User: How does an antibody grip a site that combines greasy helix and strand surfaces with loops rich in acidic side chains? The target is a bacterial YCII-related domain-containing protein.

Target sequence: MPRYLISFDEGSMTFPAEDLPDVARASMTVVEEARGAGVWVFGGGVQDREPDVVGTDGSVTRGLFPEGKAHVGGFAVVDVPSREEALRWAARIAVACRCAQEVWELMPEPEF

Starting Fv: VH: EVQLVQSGAEVKKPGASVKVSCKASGYTFRRYNMHWVRQAPGQGLEWIGGIKIRRGGIFYRRKFQGRVTMTADTSTSTVYMELSSLRSEDTAVYYCARQDLDIRGFDYWGQGTLVTVSS VL: DVQVTQSPSSLSASVGDRVTITCRSSESFPFLFFSPSYSWYLHKPGKAPQLLIYEKTNRASGVPDRFSGSGSGTDFTLTISSLQPEDFATYYCQQHMNRFNTFGQGTKVEIK

Predicted starting complex, target first:
């Protein structure tokens, strides 16, 4: 089955601070449902920090590359039989997290 | 040396607005978040909200929604907080505070700005 | 709504005393999309607050080793092992949740 990356950018989750417990619980409910359905591969939030960019020369610099790229906020990888099913999971995640989700089809992993 | 220098004390009437500035120096301004915290007389510290300098996103407590605006000017390394529809209970010392993203604590604070709301 | 409650509200102590202040958060969040962090501050009248402890247990730069933090779950403790004259102040705990923050109500430590 193809795998899908479902992600949102840092800062796209907009809600008052007082709603955070409800958003957290709603997000965990969707994750548990995805795990129970056998489709959850892995995922989580990304720390609210500037990334380090490692160049091909081994240099390390703080900041996104290319300049102006949005920070990753969080992601999930799901293993589902179709793009249509990936979009249905993304819709549930979008409601729970109160932000739009990007859905990307991943290339197959090499066999080892 | 990291410094946060705030604008001077203000006296306002109920229903007016106040805009407090916080000028940062001694560090890479856009790499850190800036927060606003107030202390009313006889009260503890109250977090108002904050701003992500690089992206300009704001976040705040619900009680201030609709009354608070935060902006940043990267050319002058200055953050502003504007509080509108002032009430007597808004009388407080207002602090800006820098958030270090590695430790997540507020590691440097401005000197505070007294805002007095009186009729 | 996230509440952070300190105990006690105030205390009287002598130089050399061991002082313990506790802080409790009303919510415990899973670490999936949210990563709570906890800090302690010292605040004296007419001065800006000073960061003492971050991430529950780490002393900020320049903070004497008589200050220590501990805790688990939703309960956190600041300990001053031997109170010094400069330690009479109000102490605040703070929960960080990414971009959302909540202070405790404060604990005033007064000279006996």
């Amino acid at each position: 089955m193809p795998r899908y990356l479902i992600s949102f950018d840092e800062g796209s989750m907009t809600f008052p601070a007082e709603d955070l417990p409800d958003v957290a619980r709603a997000s965990m409910t969707v994750v548990e449902e995805a795990r129970g359905a056998g489709v959850w591969v892995f995922g989580g939030g990304v720390q609210d920090r500037e990334p380090d960019v490692v160049g091909t020369d081994g240099s390390v610099t703080r900041g996104l590359f290319p300049e102006g790229k949005a920070h990753v906020g969080g992601f999930a990888v799901v293993d589902v039989p179709s793009r249509e099913e990936a979009l249905r999971w993304a819709a549930r995640i979008a409601v729970a997290c109160r932000c739009a989700q990007e859905v990307w089809e991943l290339m197959p992993e090499p066999e080892f | 040396e990291v410094q946060l220098v705030q604008s001077g004390a203000e006296v306002k009437k109920p229903g007016a607005s106040v805009k407090v500035s916080c000028k940062a120096s001694g560090y890479t301004f856009r790499r850190y978040n800036m927060h606003w915290v107030r202390q009313a007389p006889g009260q503890g510290l109250e977090w108002i909200g904050g701003i992500k300098i690089r992206r300009g996103g704001i976040f705040y407590r619900r009680k201030f929604q609709g009354r608070v605006t935060m902006t940043a000017d990267t050319s002058t390394s200055t953050v502003y907080m504007e509080l509108s529809s002032l009430r007597s209970e808004d009388t407080a010392v207002y602090y800006c505070a820098r958030q270090d993203l590695d430790i997540r604590g507020f590691d440097y604070w401005g000197q505070g700005t007294l805002v007095t709301v009186s009729s | 709504d996230v509440q952070v409650t300190q105990s006690p509200s105030s205390l009287s102590a002598s130089v050399g005393d061991r002082v313990t202040i506790t802080c409790r958060s009303s919510e415990s969040f899973p670490f999936l999309f949210f990563s709570p962090s906890y800090s302690w501050y010292l605040h004296k009248p007419g001065k800006a607050p000073q960061l003492l402890i971050y991430e529950k247990t780490n002393r900020a730069s320049g903070v004497p080793d008589r200050f220590s933090g501990s805790g688990s779950g939703t309960d956190f403790t600041l300990t001053i092992s031997s109170l010094q004259p400069e330690d009479f102040a109000t102490y605040y705990c703070q929960q960080h949740m990414n971009r959302f923050n909540t202070f405790g109500q404060g604990t005033k430590v007064e000279i006996k």

Expert: It has to bury nonpolar surface while finding partners for the charges it covers. All structures and binding effects here are predictions, not measurements. Numbering runs sequentially along each chain.

User: Is the variant with heavy-chain K52H and light-chain E27Y and F34R a tighter or looser binder than the start?

Expert: Looser, by prediction. Originally, heavy-chain K52 pairs with target E10 and D48, light-chain E27 touches target P21, and light-chain F34 covers target M13, L20 and A24. The variant has no reliable pose, so a penalty for putting charge on that greasy patch is only an inference.

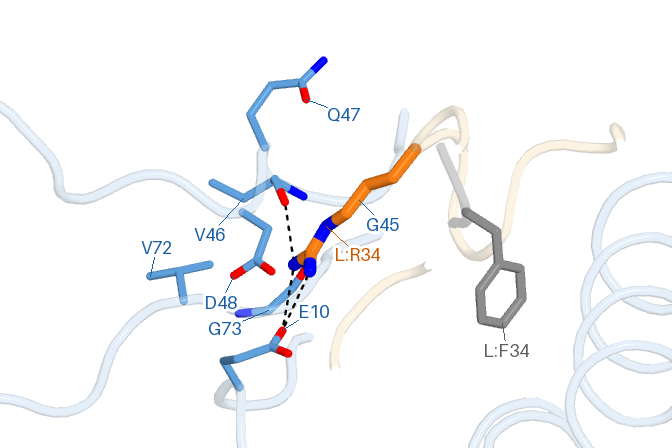
Light-chain F34R is shown with target E10, Q47 and D48, with the old side chain gray, the new orange and the target blue. Each close-up shows one of several predicted models, with close polar atoms joined by dashes; the text counts only contacts that most of the models share.

User: Does light-chain F34M with M97T retain, exceed or fall short of the starting affinity?

Expert: It is predicted to retain it. Light-chain M34 keeps only target L20, which light-chain T97 merely grazes. A new salt bridge from heavy-chain R55 to target D48 may offset the thinner packing. The start remains the running best.

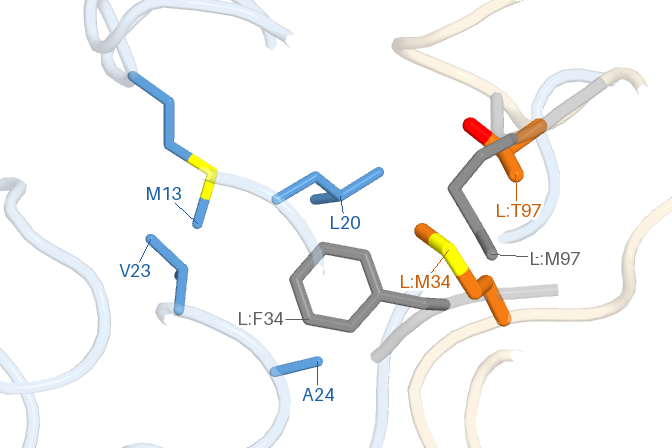
Light-chain F34M and M97T are shown with target M13, L20, V23 and A24.

User: True or false: heavy-chain G57V with light-chain F29L weakens binding.

Expert: False; predicted binding is tighter, and both edits enter the running best. Heavy-chain V57 reaches target G11, where glycine had no steady contact. Light-chain L29 gives up the ring's packing on target L20, P21 and A24 and just brushes target R25. The valine looks the likelier contributor, though neither edit is isolated.

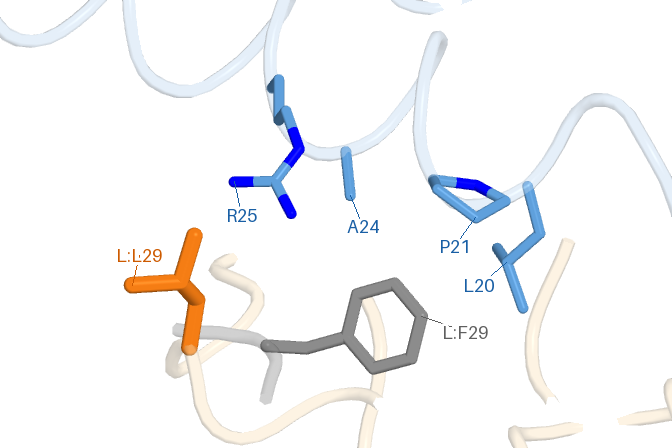
Light-chain F29L is shown with target L20, P21, A24 and R25.

User: Relative to the running best, is light-chain E27S with L32W tighter or looser?

Expert: Looser in the model. Light-chain S27 loses glutamate's contact with target P21 and its salt bridge to target R25. Light-chain W32 keeps the backbone hydrogen bond to target G45 and adds target M28 and G43 to its packing. Either the lost charge pair or the bulk could be responsible.

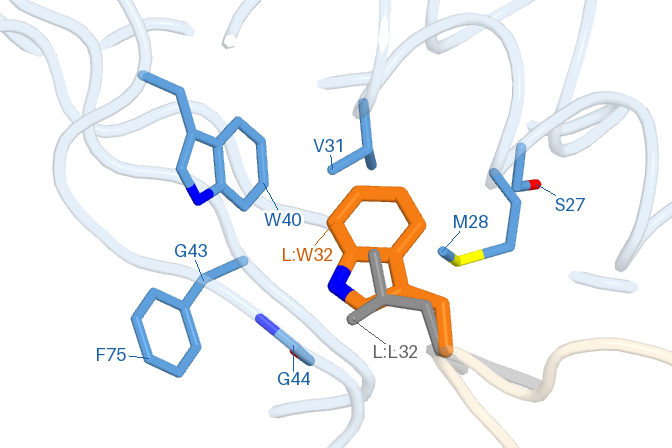
Light-chain L32W is shown with target M28, V31, W40 and G44.

User: Do light-chain F34L, T57S and F100Y retain, exceed or fall short of the running best's binding?

Expert: They retain it, as computed, and are not kept. Light-chain L34 trades target M13 for P21, while light-chain Y100 trades target F15 and L20 for E18. Light-chain position 57 makes no steady contact either way. Heavy-chain R55 gains a salt bridge to target D48, possibly compensating.

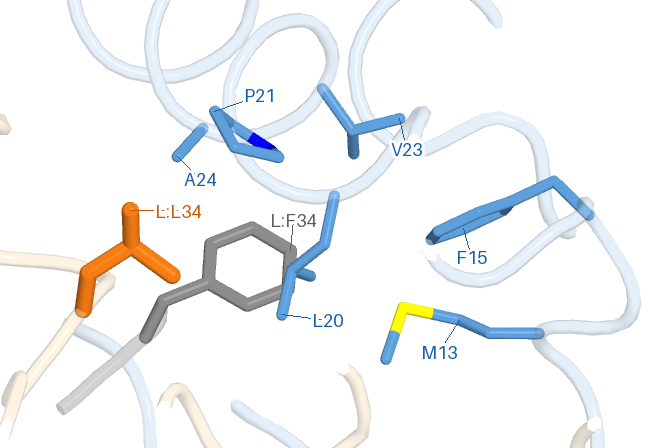
Light-chain F34L is shown with target M13, L20, P21 and A24.

User: True or false: the variant with heavy-chain K52N and V57N and light-chain F33H binds less tightly.

Expert: True, and the predicted loss is large. Light-chain F33 lies against target S27, G44, G45 and C97, whereas the more polar histidine finds no lasting contact. Heavy-chain N52 forfeits the salt bridges to target E10 and D48, while heavy-chain N57 still meets target G11. Packing and charge pairing apparently suffer together.

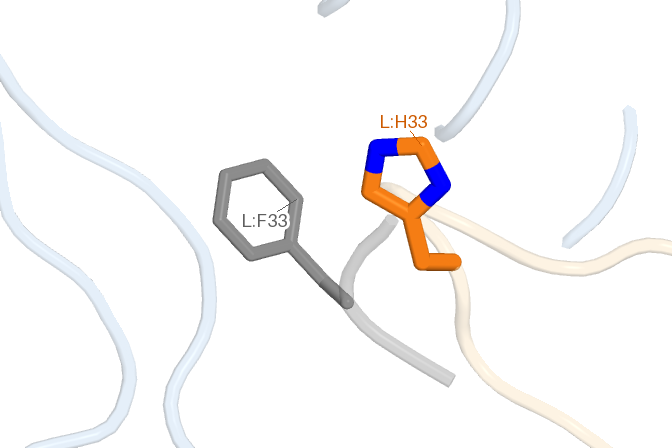
Light-chain F33H is shown with the old binder overlaid on the new pose and no target residue close enough to draw.

User: Is heavy-chain R55D with light-chain F100I tighter or looser?

Expert: Predicted to be looser. Heavy-chain R55 forms a salt bridge with target E10, so aspartate replaces attraction with likely repulsion. Light-chain I100 holds target A17 and L20 but loses the ring's contact with target F15.

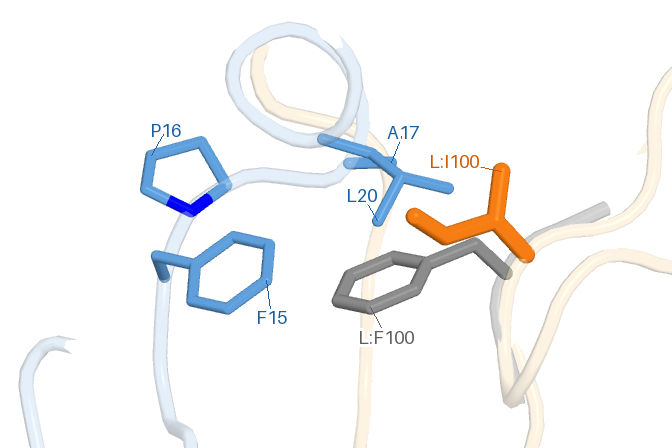
Light-chain F100I is shown with target F15, P16, A17 and L20.

User: Does heavy-chain K52H with L101H match, exceed or fall short of the running best?

Expert: It matches the computed affinity and is not adopted. Heavy-chain H52 replaces lysine's salt bridges with a hydrogen bond to target E10. Heavy-chain H101 keeps leucine's packing on target R49 and adds a hydrogen bond to the target D48 backbone, perhaps balancing the exchange.

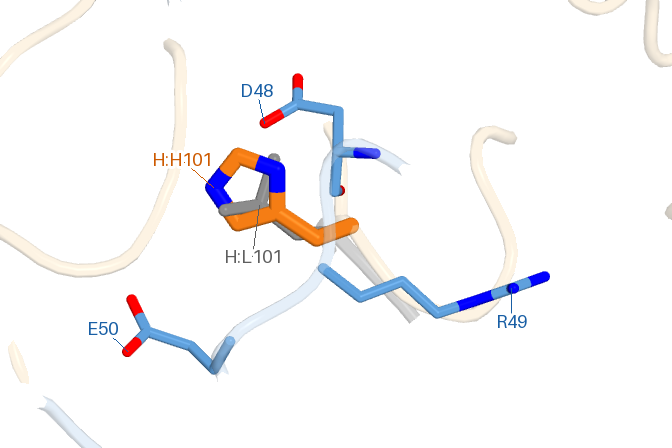
Heavy-chain L101H is shown with target D48, R49 and E50.

User: True or false: light-chain F31L, F33A and F34V together loosen binding.

Expert: True; modelled binding is far weaker. Light-chain A33 loses the ring's contacts, and light-chain V34 only skims target L20. The backbone bond from light-chain L32 to target G45 also disappears. Light-chain L31 picks up target M28, but the shortened side chains probably leave this surface underfilled.

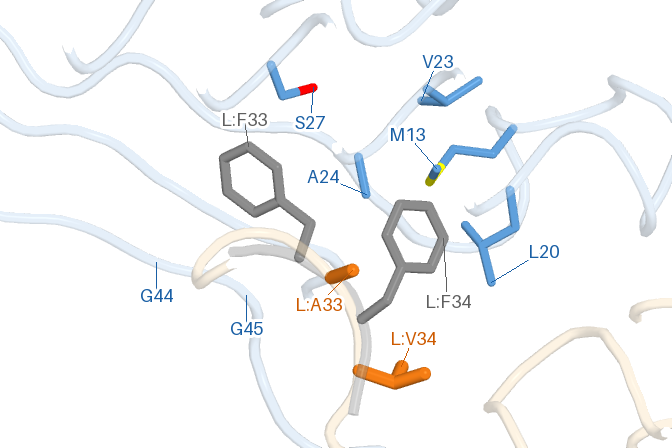
Light-chain F33A and F34V are shown with target M13, L20, S27 and G44.

User: Is heavy-chain R31L and D102L with light-chain S35N tighter or looser?

Expert: Looser, the prediction says. Heavy-chain L102 rests on target R49 but sacrifices aspartate's salt bridge to target R62, and light-chain E55 loses its bridge to target R49. Heavy-chain L31 meets target E50, which arginine only grazed, and light-chain N35 preserves the hydrogen bond to target Q47. Nonpolar contact seems a poor substitute for those charge pairs.

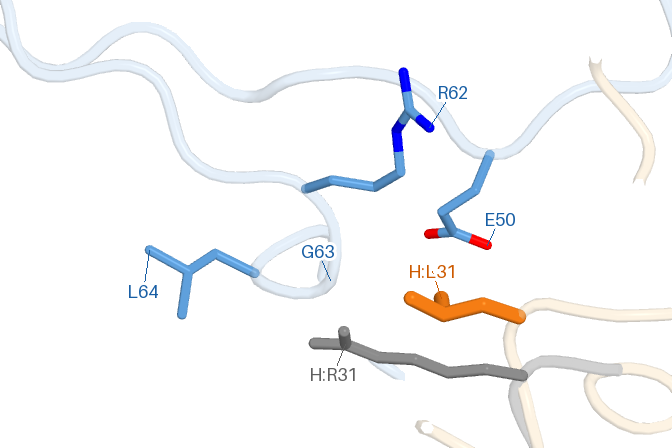
Heavy-chain R31L is shown with target E50, R62 and G63.

User: Does heavy-chain R54K and L101I with light-chain F100V match, exceed or fall short of the running best?

Expert: It falls far short in predicted affinity. Heavy-chain K54 still pairs with target E50 but leaves target H71, and heavy-chain I101 stays on target R49. Light-chain V100, like isoleucine, misses target F15. These modest changes do not fully explain so large a drop.

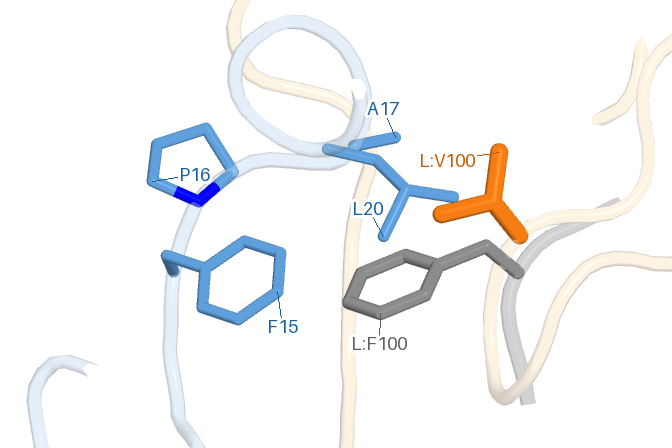
Light-chain F100V is shown with target F15, A17 and L20.

User: True or false: light-chain L29F with L32I binds less tightly.

Expert: False; computed binding is roughly equal, and the running best stands. Restored light-chain F29 regains target L20 and A24. Light-chain I32 keeps leucine's contacts and adds target M28 and G43. Losses elsewhere, including the bridge from heavy-chain K52 to target E10, may cancel these gains.

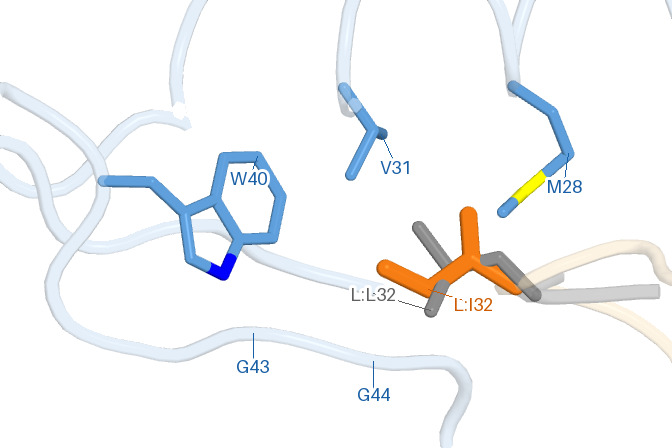
Light-chain L32I is shown with target M28, V31, W40 and G43.

User: Is heavy-chain R31K with light-chain F34L tighter or looser?

Expert: Expected to be looser. Heavy-chain position 31 makes only glancing contact either way. Light-chain L34 loses target M13 and A24 and scarcely reaches target L20. The same leucine packs better in the earlier, neutral variant, so its effect seems to depend on accompanying edits.

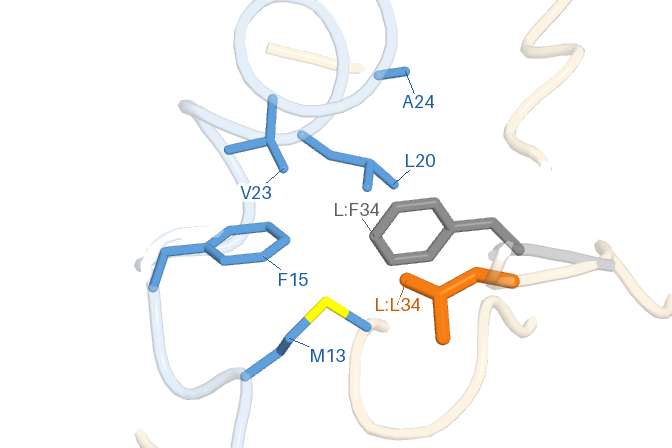
Light-chain F34L is shown with target M13, F15, L20 and A24.

User: Does heavy-chain K52Y with light-chain F33L retain, exceed or fall short of the running best's binding?

Expert: It retains it in the model and is not carried forward. Heavy-chain Y52 hydrogen-bonds to target E10 in place of the salt bridges. Light-chain L33 keeps target S27 and exchanges target G44, G45 and C97 for F8 and M13. Unlike histidine or alanine, it stays engaged, suggesting that nonpolar bulk matters more here than aromaticity.

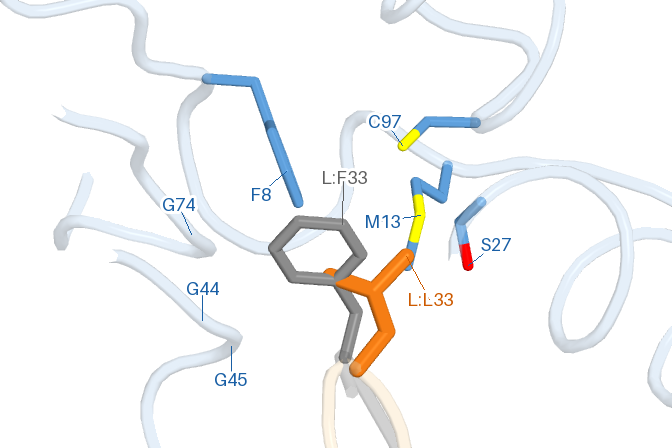
Light-chain F33L is shown with target F8, M13, S27 and C97.

User: True or false: heavy-chain L101R with light-chain R99Q and F100Y binds less tightly.

Expert: False; it is predicted to bind far more tightly and becomes the running best. Where leucine only touched target R49, heavy-chain R101 adds salt bridges to target D48 and E50 and hydrogen bonds to target H71 and the R49 backbone. Light-chain Y100 preserves the ring's packing and hydrogen-bonds to the target F15 backbone. Light-chain Q99 keeps arginine's bond to the target M13 backbone. Matching the acidic loop plausibly helps most, but the edits are not separated.

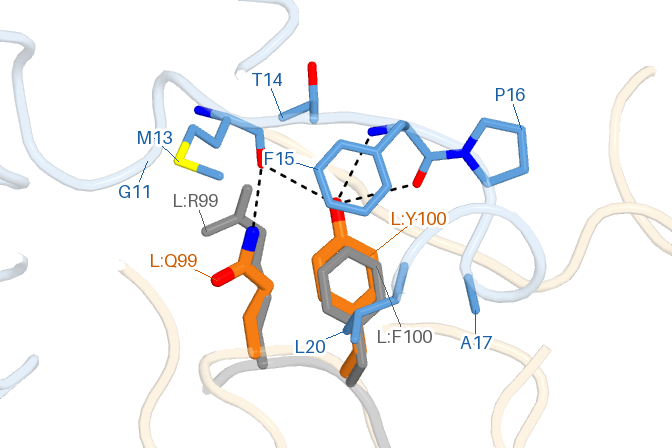
Light-chain F100Y and R99Q are shown with target M13, F15, A17 and L20.

User: Which design is best overall, and what does this target want?

Expert: The best carries heavy-chain G57V and L101R with light-chain F29L, R99Q and F100Y. Its predicted binding is far better than the start's, with a confidently modelled interface.

Final Fv: VH: EVQLVQSGAEVKKPGASVKVSCKASGYTFRRYNMHWVRQAPGQGLEWIGGIKIRRGVIFYRRKFQGRVTMTADTSTSTVYMELSSLRSEDTAVYYCARQDRDIRGFDYWGQGTLVTVSS VL: DVQVTQSPSSLSASVGDRVTITCRSSESLPFLFFSPSYSWYLHKPGKAPQLLIYEKTNRASGVPDRFSGSGSGTDFTLTISSLQPEDFATYYCQQHMNQYNTFGQGTKVEIK

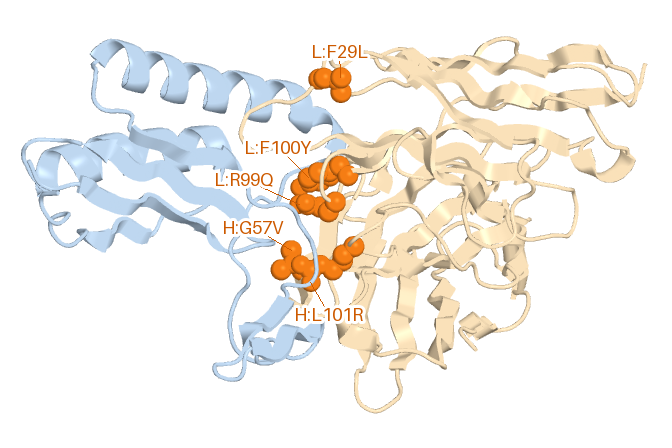
The final complex shows the target pale blue, the binder pale orange and the changed side chains as orange spheres.

On the greasy surface, the predictions favor substantial nonpolar side chains: leucine or isoleucine at light-chain 32, with its backbone bonded to target G45, phenylalanine or leucine at light-chain 33, and most dependably phenylalanine at light-chain 34. At light-chain 100, they favor an aromatic ring that reaches target F15.

Around target E10, D48 and E50, they favor arginine at heavy-chain 101 and 55, and lysine at heavy-chain 52, where histidine or tyrosine can be tolerated. They also support keeping heavy-chain R54 against target H71 and heavy-chain D102 opposite target R62.

Though drawn from combined edits, the predictions argue against small or polar residues at light-chain 33, valine or arginine at light-chain 34, branched aliphatics at light-chain 100, and an acid facing target E10.